# A minibinder against a cyanobacterial GUN4-like protein

The target is a GUN4-like domain-containing protein from Cyanobacteriota.

Target sequence: MLNITKPLNKLLWTLVLSGVSTLSVLAQETPENQSSLLSPETGIDYTPLQEQLQQKRWLEANEKTTTLMLRSVNREQQGWIPQEEVKNIACWDLRTIDDLWKQYSGGRFGFTVQFPIFVETGNRPGRLVDTEAYDNFGTRIGWRKDGQWIQFKYSLDYSLDAPVGHLPNPRPEYQITGGRLNYTALTQRMVECGLVAYSDPRRPLNYQP

Starting binder sequence: MTEEQFQKAVKAIAKKLEERGLLEDVIANPDSLDSKSHIHIAIAEIAFEIPDLSGLKDSKTQDEAFSRFTAVAKEQQ

In silico complex, binder last:
């Protein structure tokens, strides 16, 4: 509906000079809306994750993070990432996931929010320590309650009332003591990708290679 | 792991799932993402809980145990 009557005189001249401006309403359908969140490493489009997080759809965003991490290493059919393949997660993709979770949660959620808690509880990136340290990490971020790991991803607290660092939990094995194999590898990948600055001047006394 | 250890692993996975009330659901739809997650959780747990099955800490061994359990589950549909 074109109303170019007298109230729009000055704007009409601007619109006429910009000839394509009325068609710019359609520009929101162009690929440009996706280019800033398209991974140059994997070709994965993180725009759907951004939209879910912006809308505070925490469960959907956590499930999307699951799917995109599996896709990034071609493991969607299998449903988990082998420990030795965690190093293959592209740094751009890992950083983008983390940045989006932090941005839309007011800094309450994200891998780099979890990382200082992981270290404080006695865990080390890239190195297995005793199981108590990982259990304590799980307790601090709410993956472990009343001395037990939560059993399903549907038992996660999908709200901003959840403990700091509670989300994302995109891998069900992260919620169990044995899953520290993969989460510890993820923290090493975070260090390799520069998501966190980490230097440990002390080696764990009980380290067992 | 030996063939006997893999058979033990399949039984241990089933036992874990049964203890959680999940075994029937996993057998009914083993290819769903939820079922795959439950199977993988069980594998990761028994790798640390059962000394004879500590080979399951290796990811290729996990892949094999997962594949064997899934095949058995489909035979019981």
């Amino acid at each position: 509906m074109l109303n170019i009557t007298k109230p729009l005189n000055k704007l009409l001249w601007t619109l006429v000079l910009s000839g394509v401006s009325t068609l710019s309403v359609l520009a929101q359908e162009t690929p440009e809306n996706q280019s800033s969140l398209l991974s140059p490493e994997t070709g994965i489009d993180y725009t759907p994750l951004q939209e879910q997080l912006q809308q505070k759809r925490w469960l959907e965003a956590n499930e999307k993070t699951t799917t995109l991490m599996l896709r990034s290493v071609n493991r969607e059919q299998q449903g988990w990432i082998p420990q030795e393949e965690v190093k293959n997660i592209a740094c751009w993709d890992l950083r983008t996931i983390d940045d989006l979770w932090k941005q839309y949660s007011g800094g309450r959620f994200g891998f780099t929010v979890q990382f200082p808690i992981f270290v404080e509880t006695g865990n080390r990136p890239g190195r297995l320590v005793d199981t108590e340290a990982y259990d304590n990490f799980g307790t601090r971020i709410g993956w472990r309650k009343d001395g037990q790991w939560i059993q399903f991803k549907y038992s996660l607290d999908y709200s901003l009332d959840a403990p700091v660092g509670h989300l994302p939990n995109p891998r069900p094995e992260y919620q169990i003591t044995g899953g520290r194999l993969n989460y510890t590898a993820l923290t090493q990948r975070m260090v390799e990708c520069g998501l966190v600055a980490y230097s440990d001047p002390r080696r764990p006394l009980n380290y067992q290679p | 792991m030996t063939e006997e250890q893999f058979q033990k692993a399949v039984k241990a996975i089933a036992k874990k799932l049964e203890e959680r009330g999940l075994l029937e659901d996993v057998i009914a739809n083993p290819d769903s993402l939820d079922s795959k997650s439950h199977i993988h959780i069980a594998i990761a747990e028994i790798a640390f809980e059962i000394p004879d099955l500590s080979g399951l800490k290796d990811s290729k061994t996990q892949d094999e145990a997962f594949s064997r359990f899934t095949a058995v589950a489909k035979e019981q549909q």

All structures and outcomes here are computational predictions, and none has been confirmed by experiment.

## Helix 3 and its surroundings

The first variant carries I41S in the binder's helix 3. The model cannot place the starting design reliably, so no contacts can be assigned to I41. With the mutation, predicted affinity increases. S41 rests against target P172 and E173, suggesting that a small side chain lets the helix approach where branched isoleucine does not. This variant becomes the parent, the design on which further mutations are made.

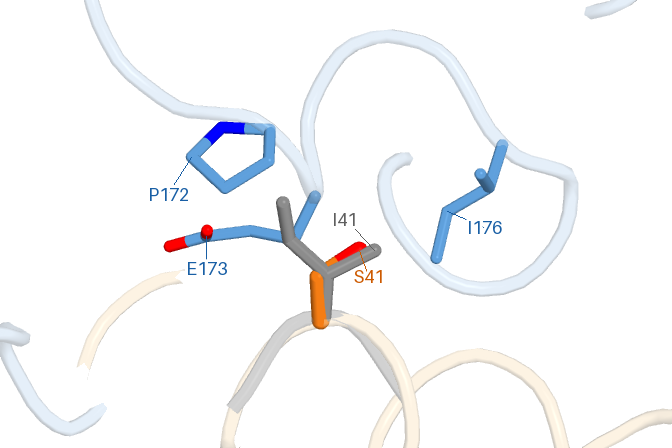
I41S beside target P172, E173 and I176, with the old binder laid onto the new pose; the old side chain is gray, the new one orange and target residues blue. The close-ups each come from a single predicted structure, whose polar contacts are dashed; the description keeps to bonds found in a majority of the models.

S37F replaces a serine that hydrogen-bonds to target R171 and the backbone of G79, and lies against P172. The modelled interaction gets weaker, and the binder's placement becomes uncertain. Phenylalanine cannot supply the hydroxyl's hydrogen bonds, which may matter in this parent's arrangement.

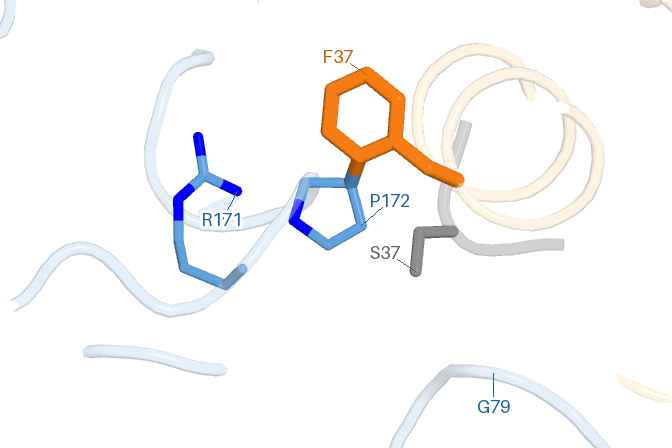
S37F with target G79, R171 and P172.

Next come Q62Y and V72Q in helix 4, where Q62 grazes target W80 and V72 has no lasting contact. The variant is predicted to bind worse. It has no dependable pose, and the sparse original contacts do not explain why.

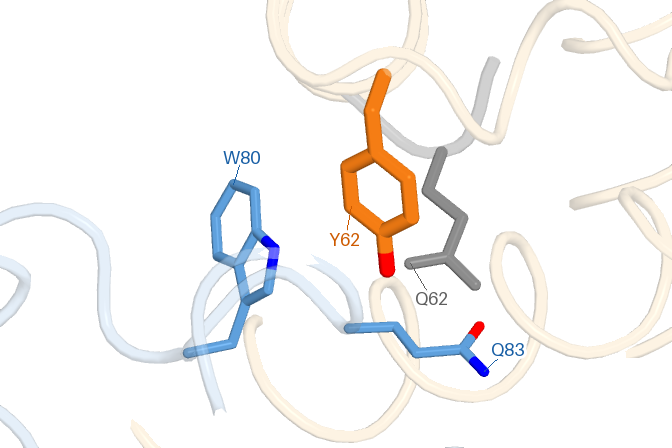
Q62Y with target W80 and Q83.

E3I, E18D, F48M and D58E are tried together. Only F48 engages the target, at G178, R180 and L181. Predicted affinity decreases, and no clear pose emerges. Flexible methionine may cover this patch less well than a flat ring, but the other mutations could equally be responsible.

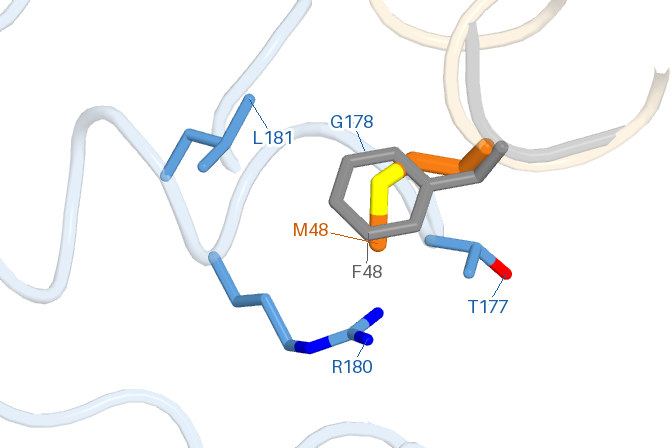
F48M with target T177, G178, R180 and L181, the variant laid onto the parent's pose.

The following variant combines R20M, D25E, H40K and Q76M. Binder R20 has a backbone hydrogen bond with target Q151, while H40 lies against target W80 and E173 and hydrogen-bonds to the latter; the other two make no regular contact. By the model, this variant is less likely to bind, and its position is unresolved. Lysine could pair with E173, but may be too long for a site beside W80.

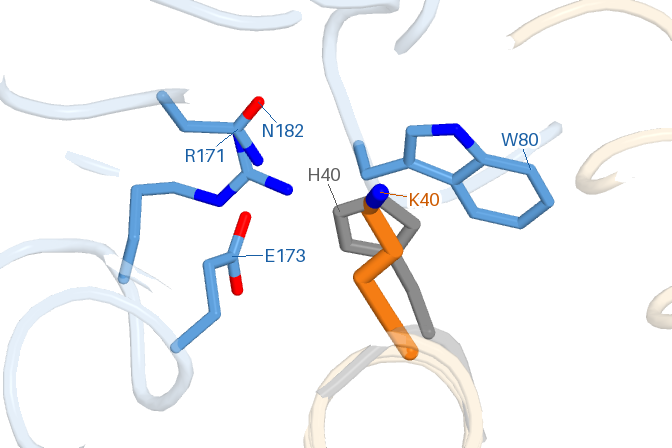
H40K with target W80, R171, E173 and N182.

E24D shortens a helix 2 residue that does not engage the target, and F48Y adds a hydroxyl to the ring facing target G178, R180 and L181. The pair is predicted to weaken binding. With no reliable pose, either a poorly accommodated hydroxyl or aspartate's lower helix propensity could be the cause.

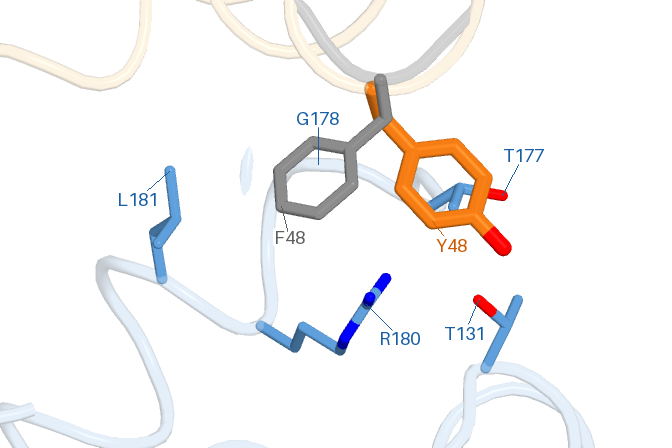
F48Y with target T131, T177, G178, R180 and L181, the variant laid onto the parent's pose.

## The face around target W80

S37F returns, now with H40N, A44L and Q62H. In the parent, still the I41S design, S37 hydrogen-bonds to target G79 and R171, and H40 contacts target W80 and E173. A44 only brushes target E173, I176 and G178, as Q62 does W80. The modelled interaction gets much stronger, and this variant becomes the parent.

The binder shifts so that N40, L44 and H62 all lie against target W80. F37 meets target F152 and P172, N40 hydrogen-bonds to the backbone of target Q78, and L44 also reaches target E173. Binder K36 gains a hydrogen bond to the target's E76 backbone and S59 settles on target W80 and P82, while L33 leaves target L70 and G79 and S41 leaves E173. Enclosing the tryptophan's broad ring plausibly drives the gain, though no single mutation can be credited. Since S37F alone was unfavorable, its value appears to depend on its neighbors.

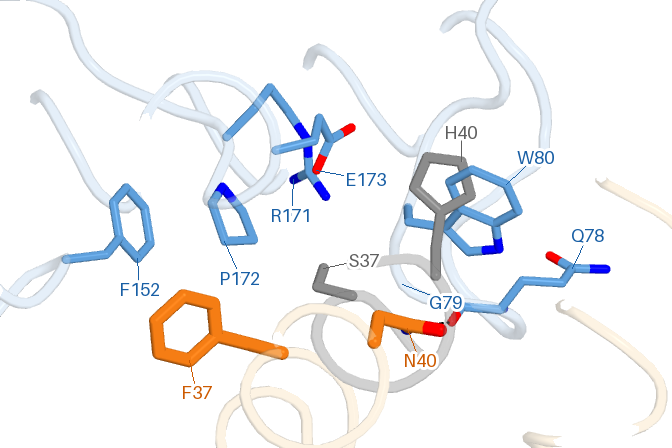
S37F and H40N with target Q78, G79, W80, F152, R171, P172 and E173.

L44M and H62K alter two residues touching target W80, with L44 also contacting E173. They come with S67D and T70V, which face no steady partner. Predicted affinity decreases sharply, and the pose is no longer dependable. Flexible methionine and lysine may enclose the tryptophan less snugly than leucine and histidine.

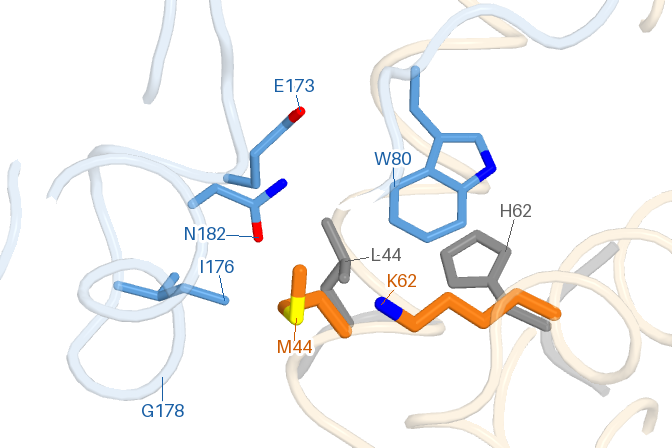
L44M and H62K with target W80, E173, I176, G178 and N182.

D63L and R68N both lie in helix 4. Binder D63 forms a salt bridge with target R75 and a hydrogen bond to W80, whereas R68 has no regular contact. This variant is predicted to bind much worse. L63 still touches W80 but can make neither polar interaction. The binder moves, losing the K36 and N40 hydrogen bonds to the target backbone and the contact of S59 with W80. New contacts, including N40 with target E173, F48 with target L181 and F66 with target W80, apparently cannot compensate. The aspartate probably helps fix the binder's orientation.

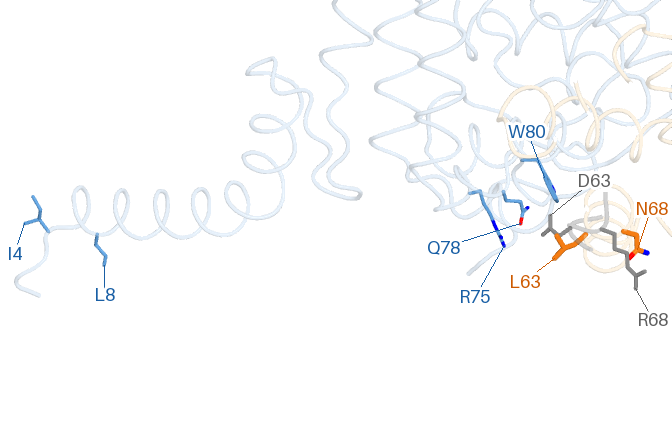
D63L and R68N with target I4, L8, R75, Q78 and W80.

F48L shrinks a side chain that in this parent rests only on target G178, and E64P replaces one without a target partner. Predicted affinity is essentially unchanged, so the parent stays. L48 just skims G178. In a shifted pose, binder L33 gains target T66, and H38 takes over from F37 at target F152. The ring at position 48 seems dispensable here, although the two mutations could offset each other.

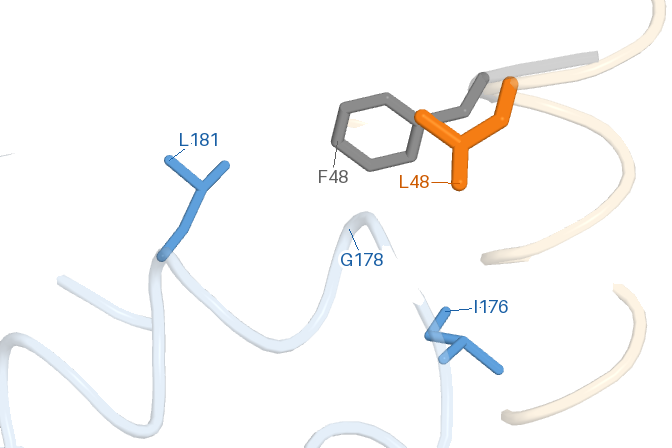
F48L with target I176, G178 and L181.

## The target loop from E76 to G79

K36L is combined with F48S, F66H and E75V. Binder K36 hydrogen-bonds to the backbone of target E76 and Q77 and lies along Q77 and G79. F48 touches target G178, F66 grazes target Q78, and binder E75 has no stable contact. The model finds this variant far less likely to bind and cannot settle on a pose. Leucine has no amino group to offer backbone carbonyls, one plausible cause among several.

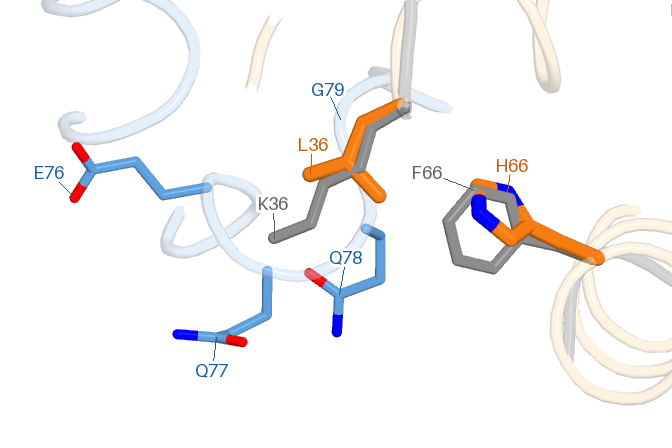
K36L and F66H with target E76, Q77, Q78 and G79, the variant laid onto the parent's pose.

Another variant joins K36L to Q7Y, F37W and S59L. Q7 does not engage the target, and K36 holds the loop. F37 sits on target F152 and P172, while S59 touches target W80 and P82 and hydrogen-bonds to E84. The modelled interaction gets much weaker, with no reliable placement. Polar groups are lost at positions 36 and 59, and the bulkier residues at 37 and 59 may also crowd the target.

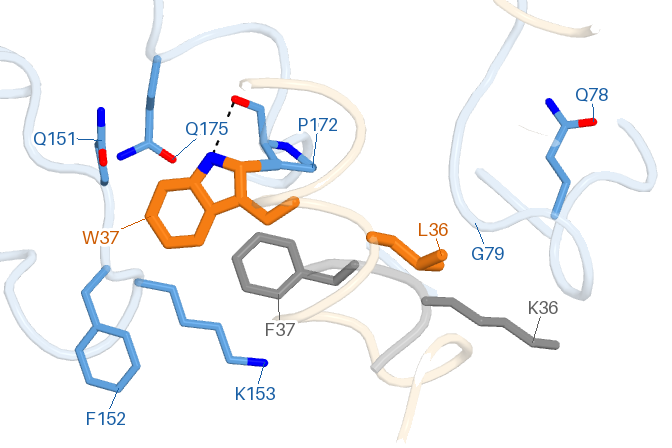
F37W and K36L with target Q78, G79, Q151, F152, K153, P172 and Q175.

K36R keeps a positive charge on the residue bonded to the target loop. It comes with Q7W, K11I and E75M, all at positions without steady contacts. Together they are predicted to weaken binding greatly. Although the pose shifts, R36 retains the backbone hydrogen bonds to target E76 and Q77, losing only its contact with G79. That hardly explains so large a drop; the new hydrophobic residues, which still do not engage the target, may contribute.

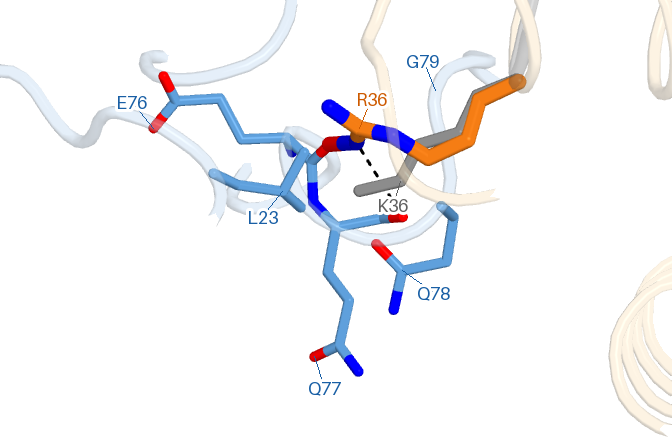
K36R with target L23, E76, Q77, Q78 and G79, the old binder laid onto the new pose.

F48L is tried again, this time with E24A. F48 rests on target G178, and E24 in helix 2 has no lasting contact. The variant is predicted to bind better and becomes the parent. As before, L48 only skims G178 and binder L33 gains target T66, while A24 stays clear of the target. These contacts do not explain why this pairing outperforms the one with E64P. Alanine may favor helix 2, or the earlier proline may have masked a benefit of F48L.

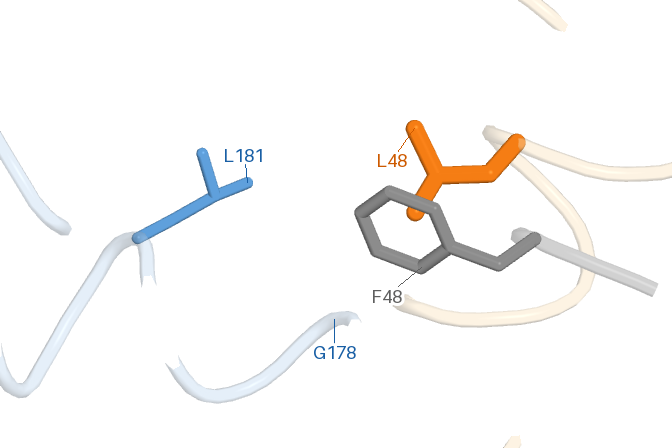
F48L with target G178 and L181.

L33I, K36L, N40W and S59H all alter contacting residues. L33 touches target T66, K36 and N40 hydrogen-bond to the target loop's backbone, and S59 bonds to target E84; N40 and S59 also flank W80. Predicted affinity decreases steeply, and the binder has no well-defined position. Losing the loop's hydrogen bonds while adding bulky rings beside W80 is a likely explanation.

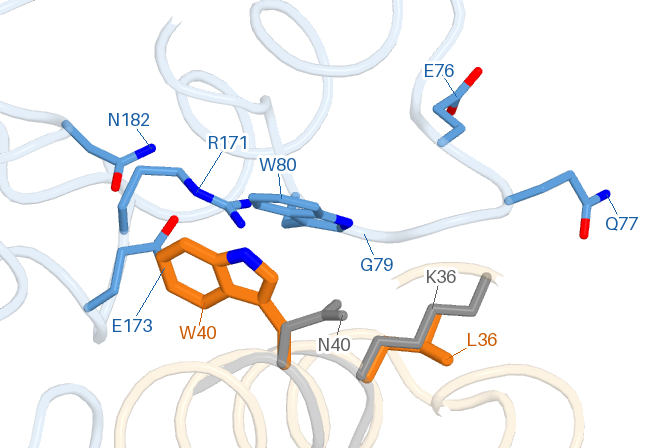
N40W and K36L with target E76, Q77, G79, W80, R171, E173 and N182, the variant laid onto the parent's pose.

## Across helices 3 and 4

E45R reverses the charge of a residue lying on target I176, and D63E lengthens the partner of target R75 and W80. By the model, the variant is much less likely to bind, and its pose is uncertain. Taken with D63L, this suggests that position 63 needs aspartate's reach as well as its charge, though E45R could account for the loss.

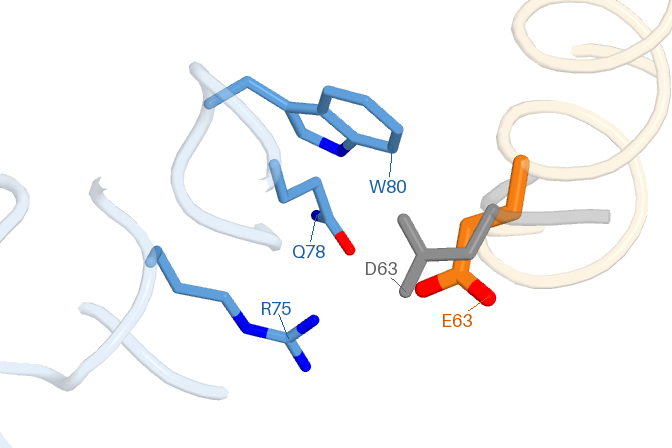
D63E with target R75, Q78 and W80.

L33I, F37Y, N40Y and S41F run along helix 3. L33 touches target T66, and F37 now rests on target T66, R171 and P172. N40 contacts target Q78 and W80, and S41 brushes target I176. The modelled interaction gets far weaker, leaving no trustworthy pose. The added bulk may hold the helix off the target, consistent with the earlier preference for serine over isoleucine at position 41.

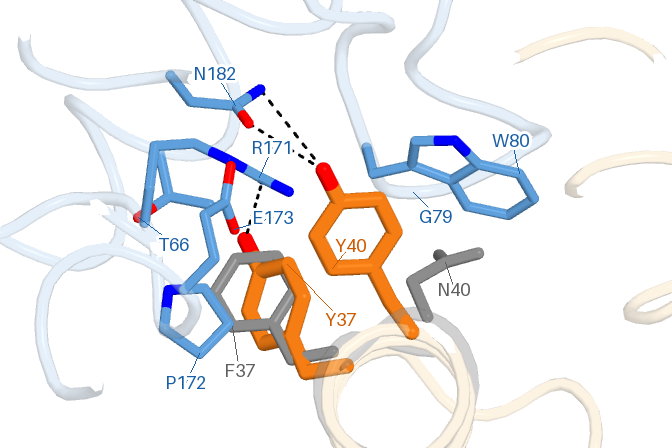
F37Y and N40Y with target T66, G79, W80, R171, P172, E173 and N182.

E45F, S59K, H62F and F66H change residues that touch the target at I176 (E45), W80, P82 and E84 (S59), W80 (H62) and Q78 (F66). The variant is predicted to bind far worse and cannot be placed with confidence. Lysine could pair with E84, but may not fit where serine tucks against W80; the other mutations cannot be excluded.

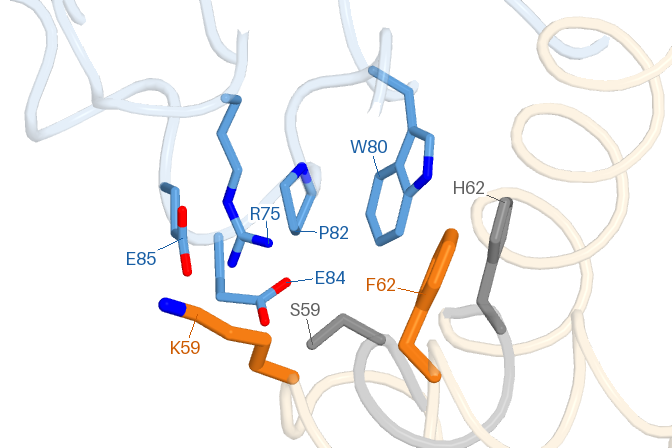
S59K and H62F with target R75, W80, P82, E84 and E85.

## The interface as a whole

The best design carries E24A, S37F, H40N, I41S, A44L, F48L and Q62H. It has a confidently modelled interface and is predicted to bind far better than the starting design.

Final binder sequence: MTEEQFQKAVKAIAKKLEERGLLADVIANPDSLDSKFHINSAILEIALEIPDLSGLKDSKTHDEAFSRFTAVAKEQQ

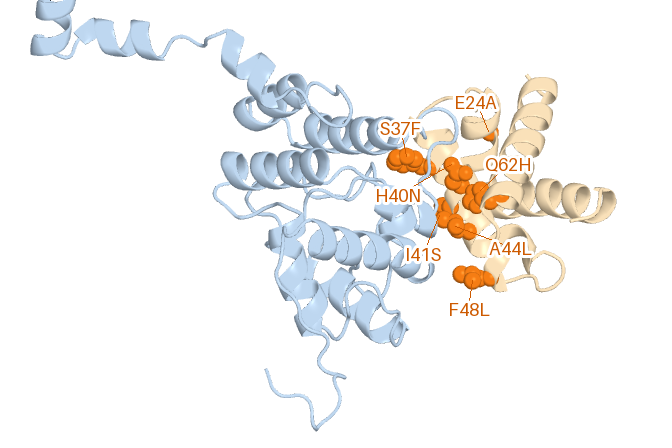
The final complex, with the target pale blue, the binder pale orange and side chains that differ from the start shown as orange spheres.

The predictions favor a binder that surrounds target W80 from helices 3 and 4, using asparagine at 40, leucine at 44, serine at 59 and histidine at 62. Polar anchors border this cluster: binder K36 and N40 bond to the target backbone from E76 to Q78, S59 to target E84, and D63 to target R75 and W80. Binder D34 adds a salt bridge with target K153, though it also lies near the like-charged target E63.

Along helix 3, the model favors a small residue at 41 and, with suitable neighbors, phenylalanine at 37 against target T66, R171 and P172. Binder L33, E45 and F66 extend the contact to target T66, I176 and Q78 respectively, while position 48 needs no ring in the final arrangement.

The predictions argue against hydrophobic replacements for the polar anchors, a longer acid at 63, and bulky residues at 40, 41 or 59. Because most of these mutations were tested in groups, they are stronger evidence about combinations than about any one side chain.